# Reading a nanobody interface with SdhE

The target is the FAD assembly factor SdhE from Alphaproteobacteria: MKENLNNKDLIIKKLIYRSKYTGTKETDILLSNFVDAHIYDLTFEQLKTYQSILDTGDPRIWRLAIDNEISNDEKELYLLNMIKKSGNIND

The starting binder is a nanobody (VHH) of 123 residues: QLQLVESGGGLVQAGGSLRLSCTASGFSDYMGWFRQGPGKEREFVASISTILGSTYYADSVKGRFTISRDNAKNTLYLQMNSLKSEDTAVYYCAAIRSPRRNHATRPEGYDYWGKGTRVTVSS

Structure prediction before any mutation:
Amino acid sequence: MKENLNNKDLIIKKLIYRSKYTGTKETDILLSNFVDAHIYDLTFEQLKTYQSILDTGDPRIWRLAIDNEISNDEKELYLLNMIKKSGNIND
Amino acid sequence: QLQLVESGGGLVQAGGSLRLSCTASGFSDYMGWFRQGPGKEREFVASISTILGSTYYADSVKGRFTISRDNAKNTLYLQMNSLKSEDTAVYYCAAIRSPRRNHATRPEGYDYWGKGTRVTVSS
Repeated sequence: MKENLNNKDLIIKKLIYRSKYTGTKETDILLSNFVDAHIYDLTFEQLKTYQSILDTGDPRIWRLAIDNEISNDEKELYLLNMIKKSGNIND
Repeated sequence: QLQLVESGGGLVQAGGSLRLSCTASGFSDYMGWFRQGPGKEREFVASISTILGSTYYADSVKGRFTISRDNAKNTLYLQMNSLKSEDTAVYYCAAIRSPRRNHATRPEGYDYWGKGTRVTVSS
């Protein structure tokens, strides 16, 4: 479906911008590493989950990705673990 | 310039229902409802993302209010059920065209605002 293909590319471009440029410097870098490595491999459902993570704001993202707070949502936890790995060179 | 026009406000008895509408003059990535009671700061009520359809609700309205959008008409709705006197406020439609990370539930994140529609819930 033409809309589906164009929508995914548009969503990815918007999420890349939101990830790289629209928050705190530290969180921008963390999320930049994640999107550079993974965003084109995410499904529509994973993109929706990632957008919802961005919508919760940088303090929550930081607690869950860096400060070891655990999300109770399995879909969210999966993406947060990938974000966490993208911020840790020694892993 | 995105324009937002609310309608559907009015006087309703406690326990009753109202449906608010907001017609937008163009596309936006997020739309939402905020409200402001007398002497209070504007507070978040609900929001929805346009393409992916994710919804967010303030705790005070969860289970009672439903946000929805008709993408073909660029129209945002708020179905308000089980209304309480503390729901009395001016309700504002708002939109984001350039979303940032930590603003989907805060008024600072919204770039465009309607003039508001008044809801009064009588006891």

The site on SdhE is mostly helical. One stretch presents hydrophobic Leu10 and Ile11, followed by basic Lys14 and Arg18. Another presents Lys48, Gln51, Leu54 and Asp55. The site also includes the acids Asp28 and Asp58 and the loop residues Thr22 and Gly57.

All structures and outcomes here come from computation rather than experiment. Residues are numbered sequentially along each chain, without an antibody numbering scheme, and the nanobody's binding loops are called CDR1, CDR2 and CDR3. Each variant is made from and compared with the baseline, the best design so far.

## Contacts around the target's Gln51, Asp55 and Arg18

Problem: What happens when Y30L in CDR1 is combined with P99Y in CDR3?

Solution: The variant comes out behind in the prediction. In the baseline, binder Tyr30 hydrogen-bonds to the target's Arg18 and Asp55, and binder Pro99 rests against Arg18. Leucine has no hydroxyl for such bonds, and replacing proline may loosen the loop. The variant cannot be placed reliably on SdhE, and either mutation could be responsible.

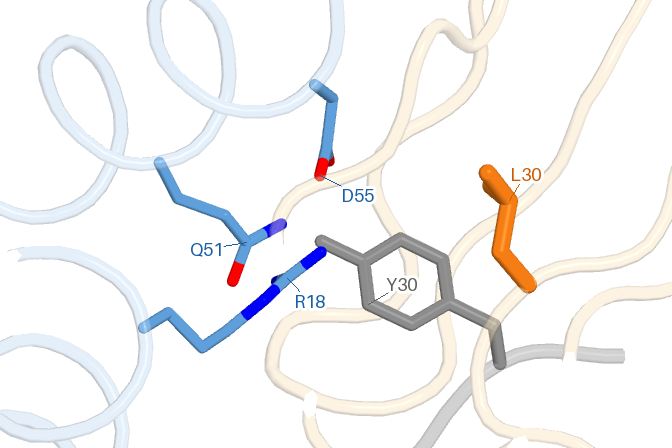
Y30L beside target Arg18, Gln51 and Asp55, with the old side chain gray, the new one orange and target residues blue. Each close-up shows one of several predicted models, with close polar atoms joined by dashes; the discussion ignores those that don't recur across predictions.

Problem: How does S49Y, which puts an aromatic ring in CDR2, compare?

Solution: It is predicted to weaken binding. Binder Ser49 forms a hydrogen bond with target Gln51. Tyrosine also has a hydroxyl, but holds it much farther from the backbone, probably too far for the same bond. No dependable model of the new complex is available to confirm this.

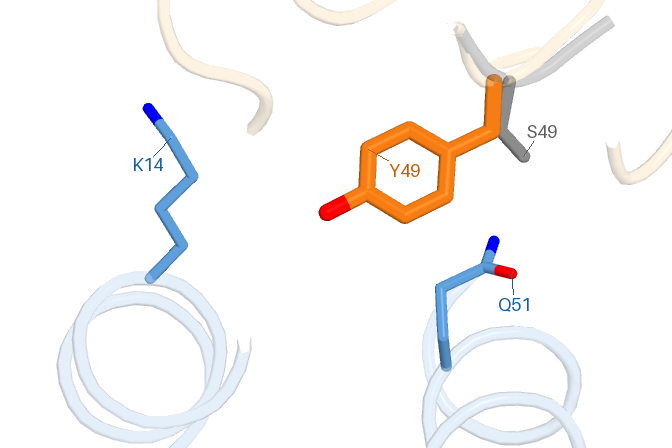
S49Y with target Lys14 and Gln51.

Problem: R101K exchanges one positive side chain for another in CDR3. What follows?

Solution: The variant is inferior by the score, and its binding geometry is uncertain. Binder Arg101 forms salt bridges with target Asp28 and Asp58, hydrogen-bonds to the backbone of Arg18 and Ser19, and lies against Leu31 and Leu54. Arginine's flat guanidinium group donates hydrogen bonds in several directions, a spread that lysine's amine probably cannot match.

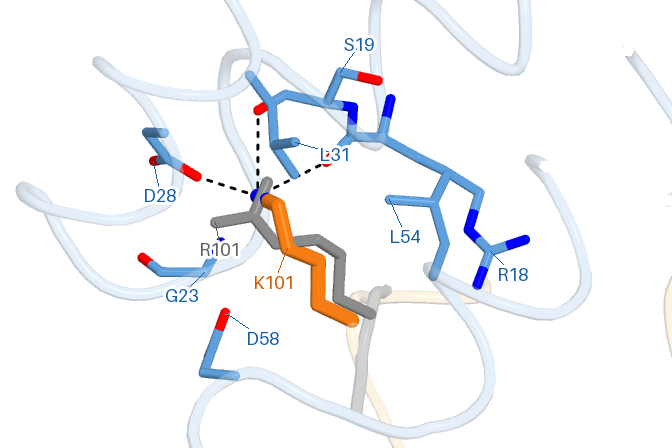
R101K among target Arg18, Ser19, Asp28, Leu31, Leu54 and Asp58.

Problem: What does Y56S do at the edge of CDR2?

Solution: It is expected to reduce affinity. Binder Tyr56 both leans on target Asp55 and hydrogen-bonds to it. Serine keeps a hydroxyl but is probably too short to reach, although its contacts cannot be assigned with confidence.

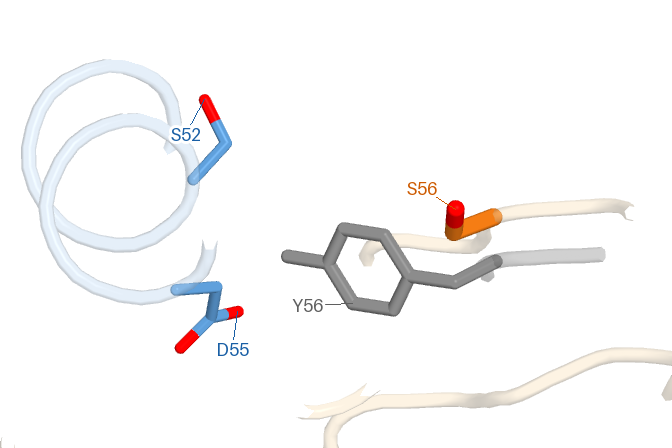
Y56S near target Ser52 and Asp55.

Problem: How does the design fare with I51V and Y56T, in and beside CDR2?

Solution: The modelled interface deteriorates, leaving no trustworthy arrangement of the two proteins. Binder Ile51 originally touches target Ile11, and valine offers less hydrophobic surface for that contact. Threonine, like serine, lacks tyrosine's reach toward target Asp55. Either shortening may contribute.

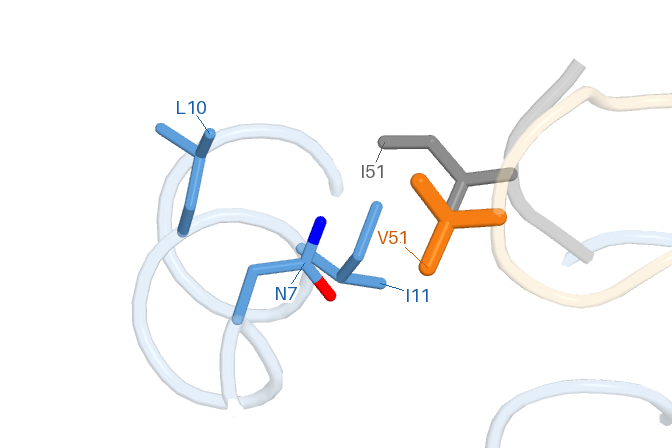
I51V with target Asn7, Leu10 and Ile11.

Problem: What is the effect of P99R alone in CDR3?

Solution: This variant falls behind in the prediction. Binder Pro99 sits against target Arg18, so the mutation may bring like charges together while removing a backbone restraint. Loss of that restraint would also fit the earlier variant containing P99Y, but neither gives a reliable complex to inspect.

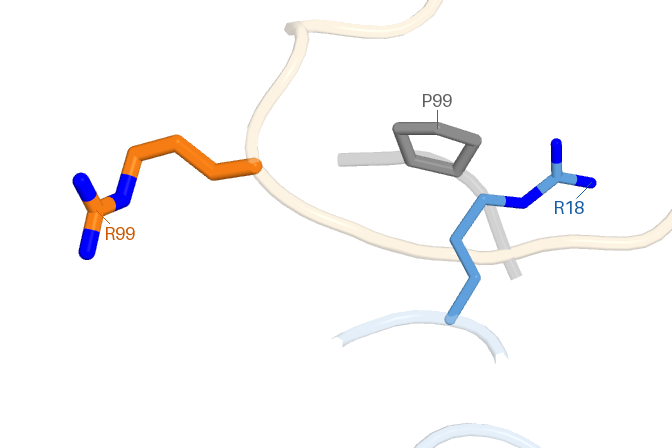
P99R beside target Arg18, with the variant laid onto the baseline's pose.

Problem: D29N in CDR1 and S54N in CDR2 both introduce asparagine. How does the pair do?

Solution: Together they are predicted to weaken binding. Binder Asp29 makes a salt bridge with target Lys14, whereas binder Ser54 only grazes target Lys48 and Gln51. Neutralizing Asp29 is a plausible cost, but the new contacts are unresolved and the comparison does not separate the mutations.

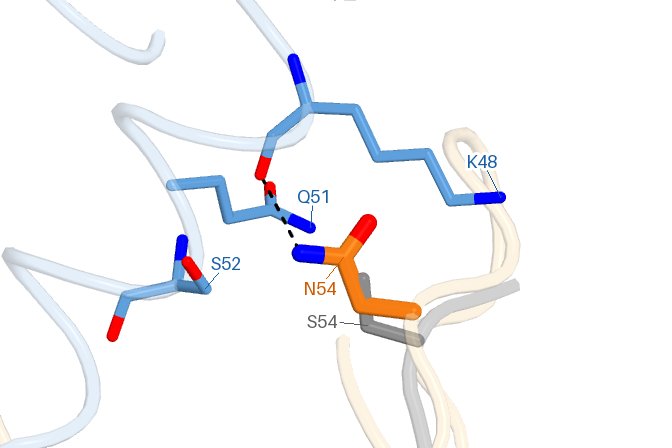
S54N with target Lys48, Gln51 and Ser52.

Problem: What results from Y56I beside CDR2 together with R100Y in CDR3?

Solution: The combination is inferior by the score and has no well-defined docking. Isoleucine cannot supply the hydrogen bond from binder Tyr56 to target Asp55. Binder Arg100 touches target Thr22 and bonds through its backbone to Arg18, an arrangement that a bulky ring might disturb. Their shares of the loss are unknown.

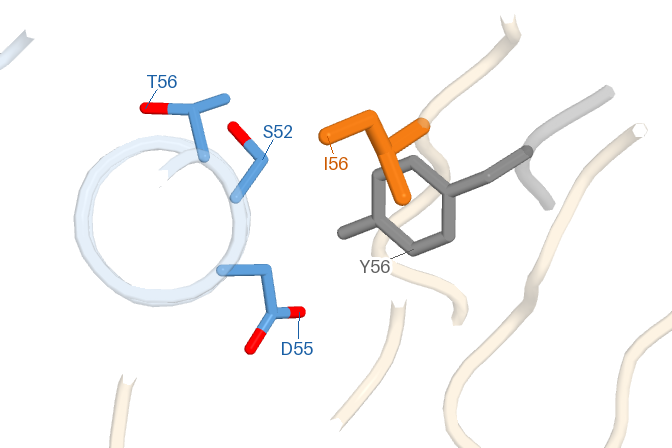
Y56I near target Ser52, Asp55 and Thr56.

## CDR3 and the CDR2 turn

Problem: How do the neighboring CDR3 mutations R100E and N102Q affect the design?

Solution: They are expected to reduce affinity. In the baseline, binder Arg100 meets target Thr22 and binder Asn102 meets target Gly57. Glutamate brings negative charge into a loop facing several target acids, and glutamine needs more room than asparagine. Both explanations are tentative, since the variant's placement is uncertain.

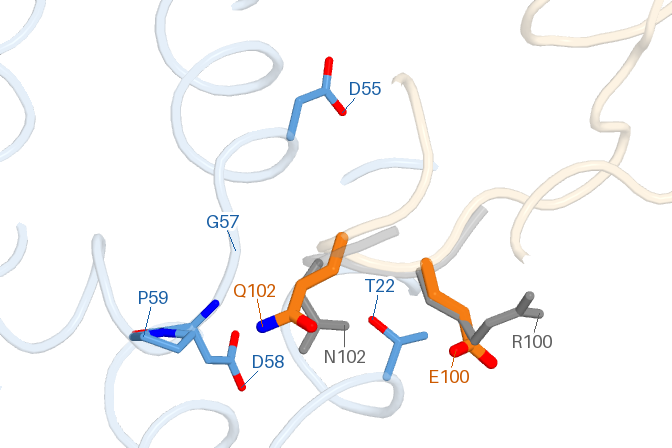
R100E and N102Q with target Thr22, Asp55, Gly57 and Asp58.

Problem: What happens when N102G removes that CDR3 side chain altogether?

Solution: The variant comes out far ahead in the prediction and becomes the baseline. Where Asn102 rested on target Gly57, Gly102 makes a backbone-to-backbone hydrogen bond with target Leu54. Glycine's small size and flexibility probably let the main chains approach each other. Binder Arg101 loses some packing against target Asp58 but keeps the salt bridge.

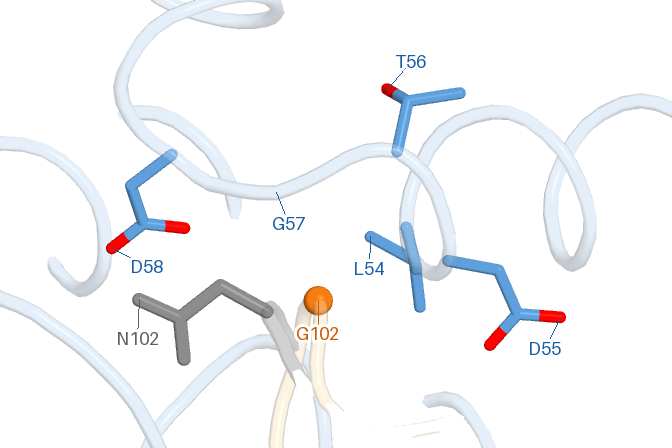
N102G beside the target stretch from Leu54 to Asp58.

Problem: With Gly102 in place, what does G53E do in the CDR2 turn?

Solution: The prediction is essentially unchanged, and the baseline keeps Gly53. Glycine and glutamate alike only brush target Lys48, so the added charge finds no salt bridge. Binder Leu52 gains contact with target Phe44, without an evident net benefit.

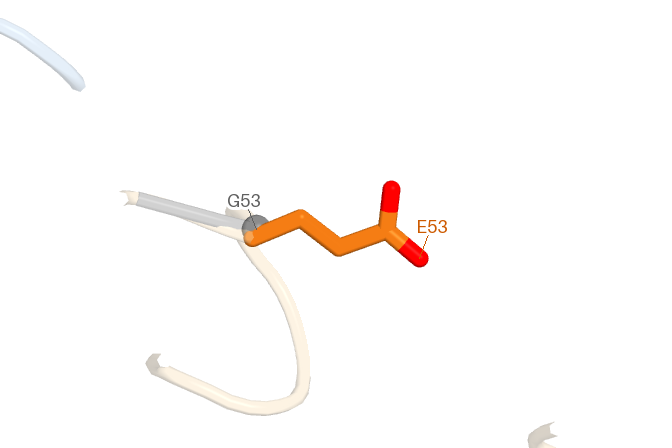
G53E, with no target residue close enough to be drawn.

Problem: How does G102D, which places an acid in CDR3, compare?

Solution: The modelled interface deteriorates sharply. Binder Asp102 rests on target Gly57, as asparagine did, and the backbone bond to target Leu54 disappears. Binder Arg101 regains its packing against target Asp58, while binder Ala104 loses touch with Asp55. A side chain here seems to hold the main chains apart, and nearby target acids may also repel this one.

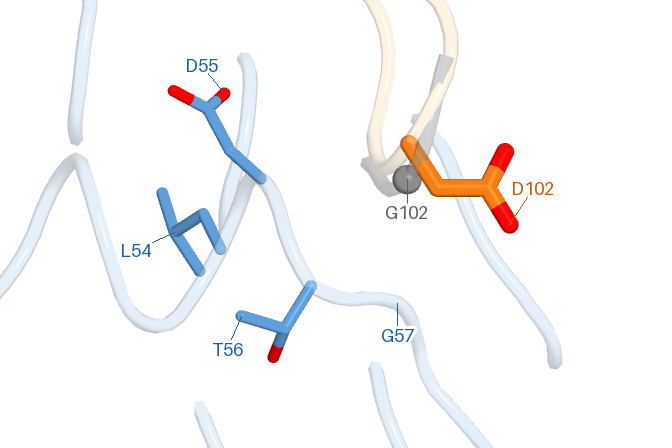
G102D with target Leu54, Asp55, Thr56 and Gly57.

Problem: What does R101S do next to the baseline's Gly102?

Solution: It is predicted to weaken binding greatly, and no reliable complex emerges. In this baseline, binder Arg101 bridges target Asp28 and Asp58, bonds to the backbone of Arg18 and Ser19, and uses its own backbone to bond to Thr22. Serine has neither the length nor the charge to reproduce the side-chain network, which probably explains the loss.

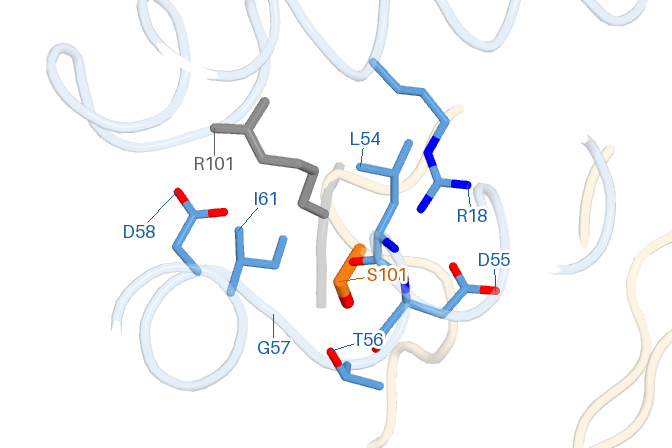
R101S laid onto the baseline's pose, with target Arg18, Leu54, Asp58 and Ile61.

Problem: And how does the longer, acidic side chain of R101E fare?

Solution: It lands far behind in the prediction. Its contacts cannot be established, but glutamate in arginine's place would face target Asp28 and Asp58, presumably turning attraction into repulsion.

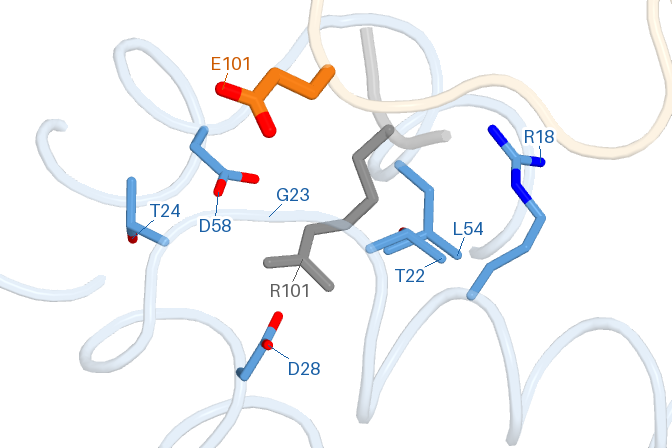
R101E laid onto the baseline's pose, near target Arg18, Thr22, Asp28 and Asp58.

## Along the target's helices

Problem: What comes of pairing F27Y in CDR1 with I51L in CDR2?

Solution: The pair is superior by the score, and both mutations join Gly102 in the baseline. Binder Phe27 scarcely reaches target Lys14, whereas Tyr27 settles against it. Binder Leu51 keeps isoleucine's contacts with target Ile11 and Lys14 and adds Leu10. Leucine's different branching may suit this hydrophobic patch, though neither mutation can be credited alone.

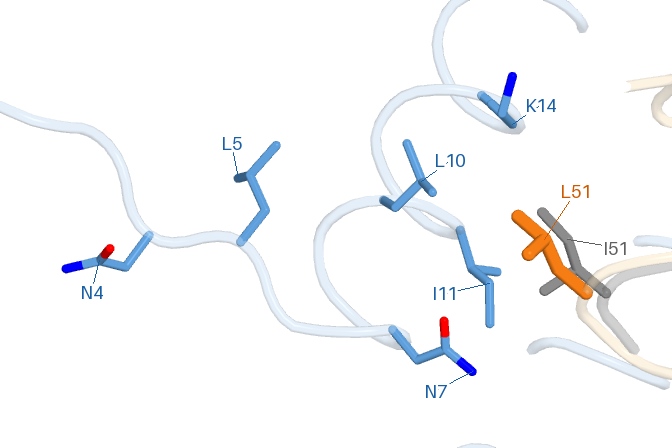
I51L with target Asn7, Leu10, Ile11 and Lys14.

Problem: What does S54N in CDR2 do by itself on this baseline?

Solution: It is expected to enhance affinity and is carried forward. Binder Ser54 by now hydrogen-bonds to target Gln51. Asn54 keeps that bond, adds one to the backbone of target Lys48, and nestles against both residues, although binder Tyr27 loses its packing on target Lys14. The longer amide apparently spans the gap better. This casts suspicion on D29N in the earlier pair, but the baseline has also changed since then.

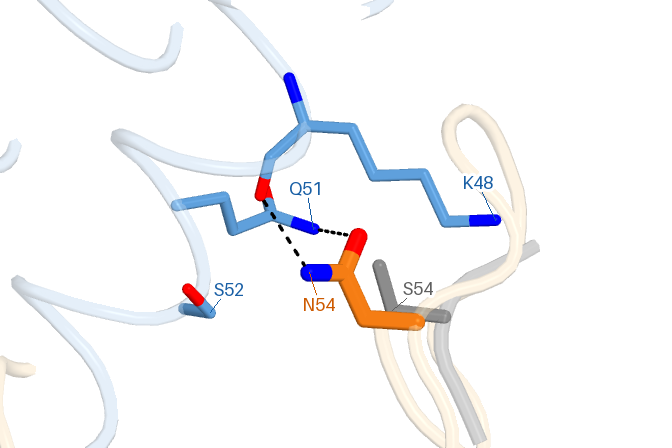
S54N beside target Lys48, Gln51 and Ser52.

Problem: With Asn54 nearby, what is the effect of Y56V?

Solution: The variant is predicted to weaken binding. Binder Tyr56 bonds to and lies against target Asp55, while Val56 makes no lasting contact with SdhE. Packing is also lost between binder Tyr30 and target Arg18, and between binder Ala104 and target Asp55. Added backbone bonds from binder Pro99 and Arg101, to target Arg18 and Thr22 respectively, apparently do not compensate. Like the other replacements at position 56, valine lacks a hydroxyl with long reach.

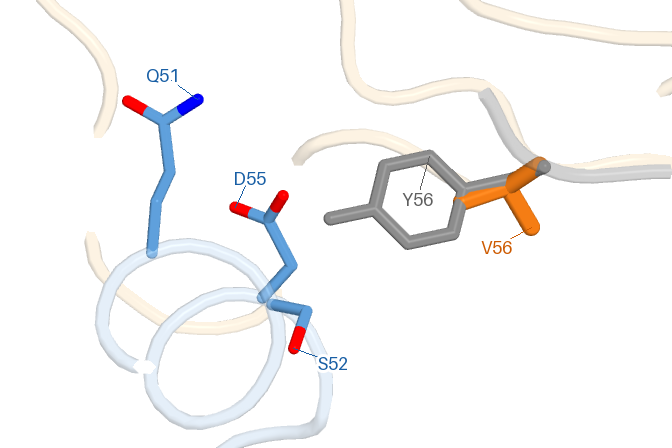
Y56V with target Gln51, Ser52 and Asp55.

Problem: How does R101E in CDR3 fare on a baseline carrying Tyr27, Leu51, Asn54 and Gly102?

Solution: It is again far inferior by the score, with no credible docking. Binder Arg101 still pairs with target Asp28 and Asp58 in the baseline, and the changes in the other loops evidently cannot offset reversing its charge.

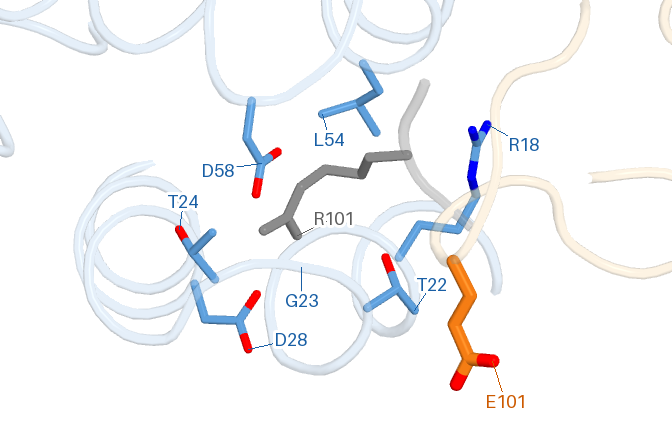
R101E laid onto the baseline's pose, among target Arg18, Asp28, Leu54 and Asp58.

## What SdhE wants from a binder

The best design overall carries F27Y, I51L, S54N and N102G. It comes out far ahead of the start in the prediction, and its interface is modelled with confidence.

Its sequence is: QLQLVESGGGLVQAGGSLRLSCTASGYSDYMGWFRQGPGKEREFVASISTLLGNTYYADSVKGRFTISRDNAKNTLYLQMNSLKSEDTAVYYCAAIRSPRRGHATRPEGYDYWGKGTRVTVSS

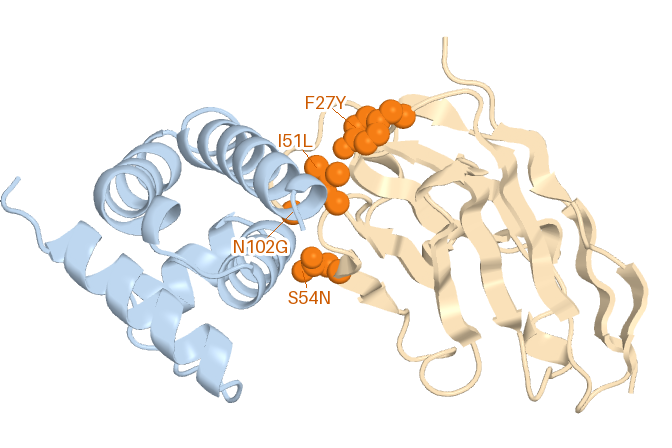
The whole final complex, with the target pale blue, the binder pale orange and the side chains that differ from the start as orange spheres.

In CDR3, the predictions favor arginine at binder position 101, where it engages target Asp28, Asp58 and the backbone of Arg18 and Ser19. Even lysine falls short. Beside it they favor glycine at 102, which allows a main-chain bond to target Leu54, and they favor keeping proline at 99 against target Arg18.

Around CDR2, they favor tyrosine at 56 to reach target Asp55, small serine at 49 for Gln51, and asparagine at 54 for Lys48 and Gln51. Binder Leu51 on the hydrophobic patch, along with Tyr27, Asp29 and Tyr30 in CDR1, also belongs to the preferred design, although the evidence for these comes only from paired mutations.

The predictions disfavor a short or acidic side chain at 101, an acid at 102, arginine at 99, a large ring at 49 and shorter substitutes for Tyr56. Glutamate at 53, on the margin of the interface, makes little computed difference.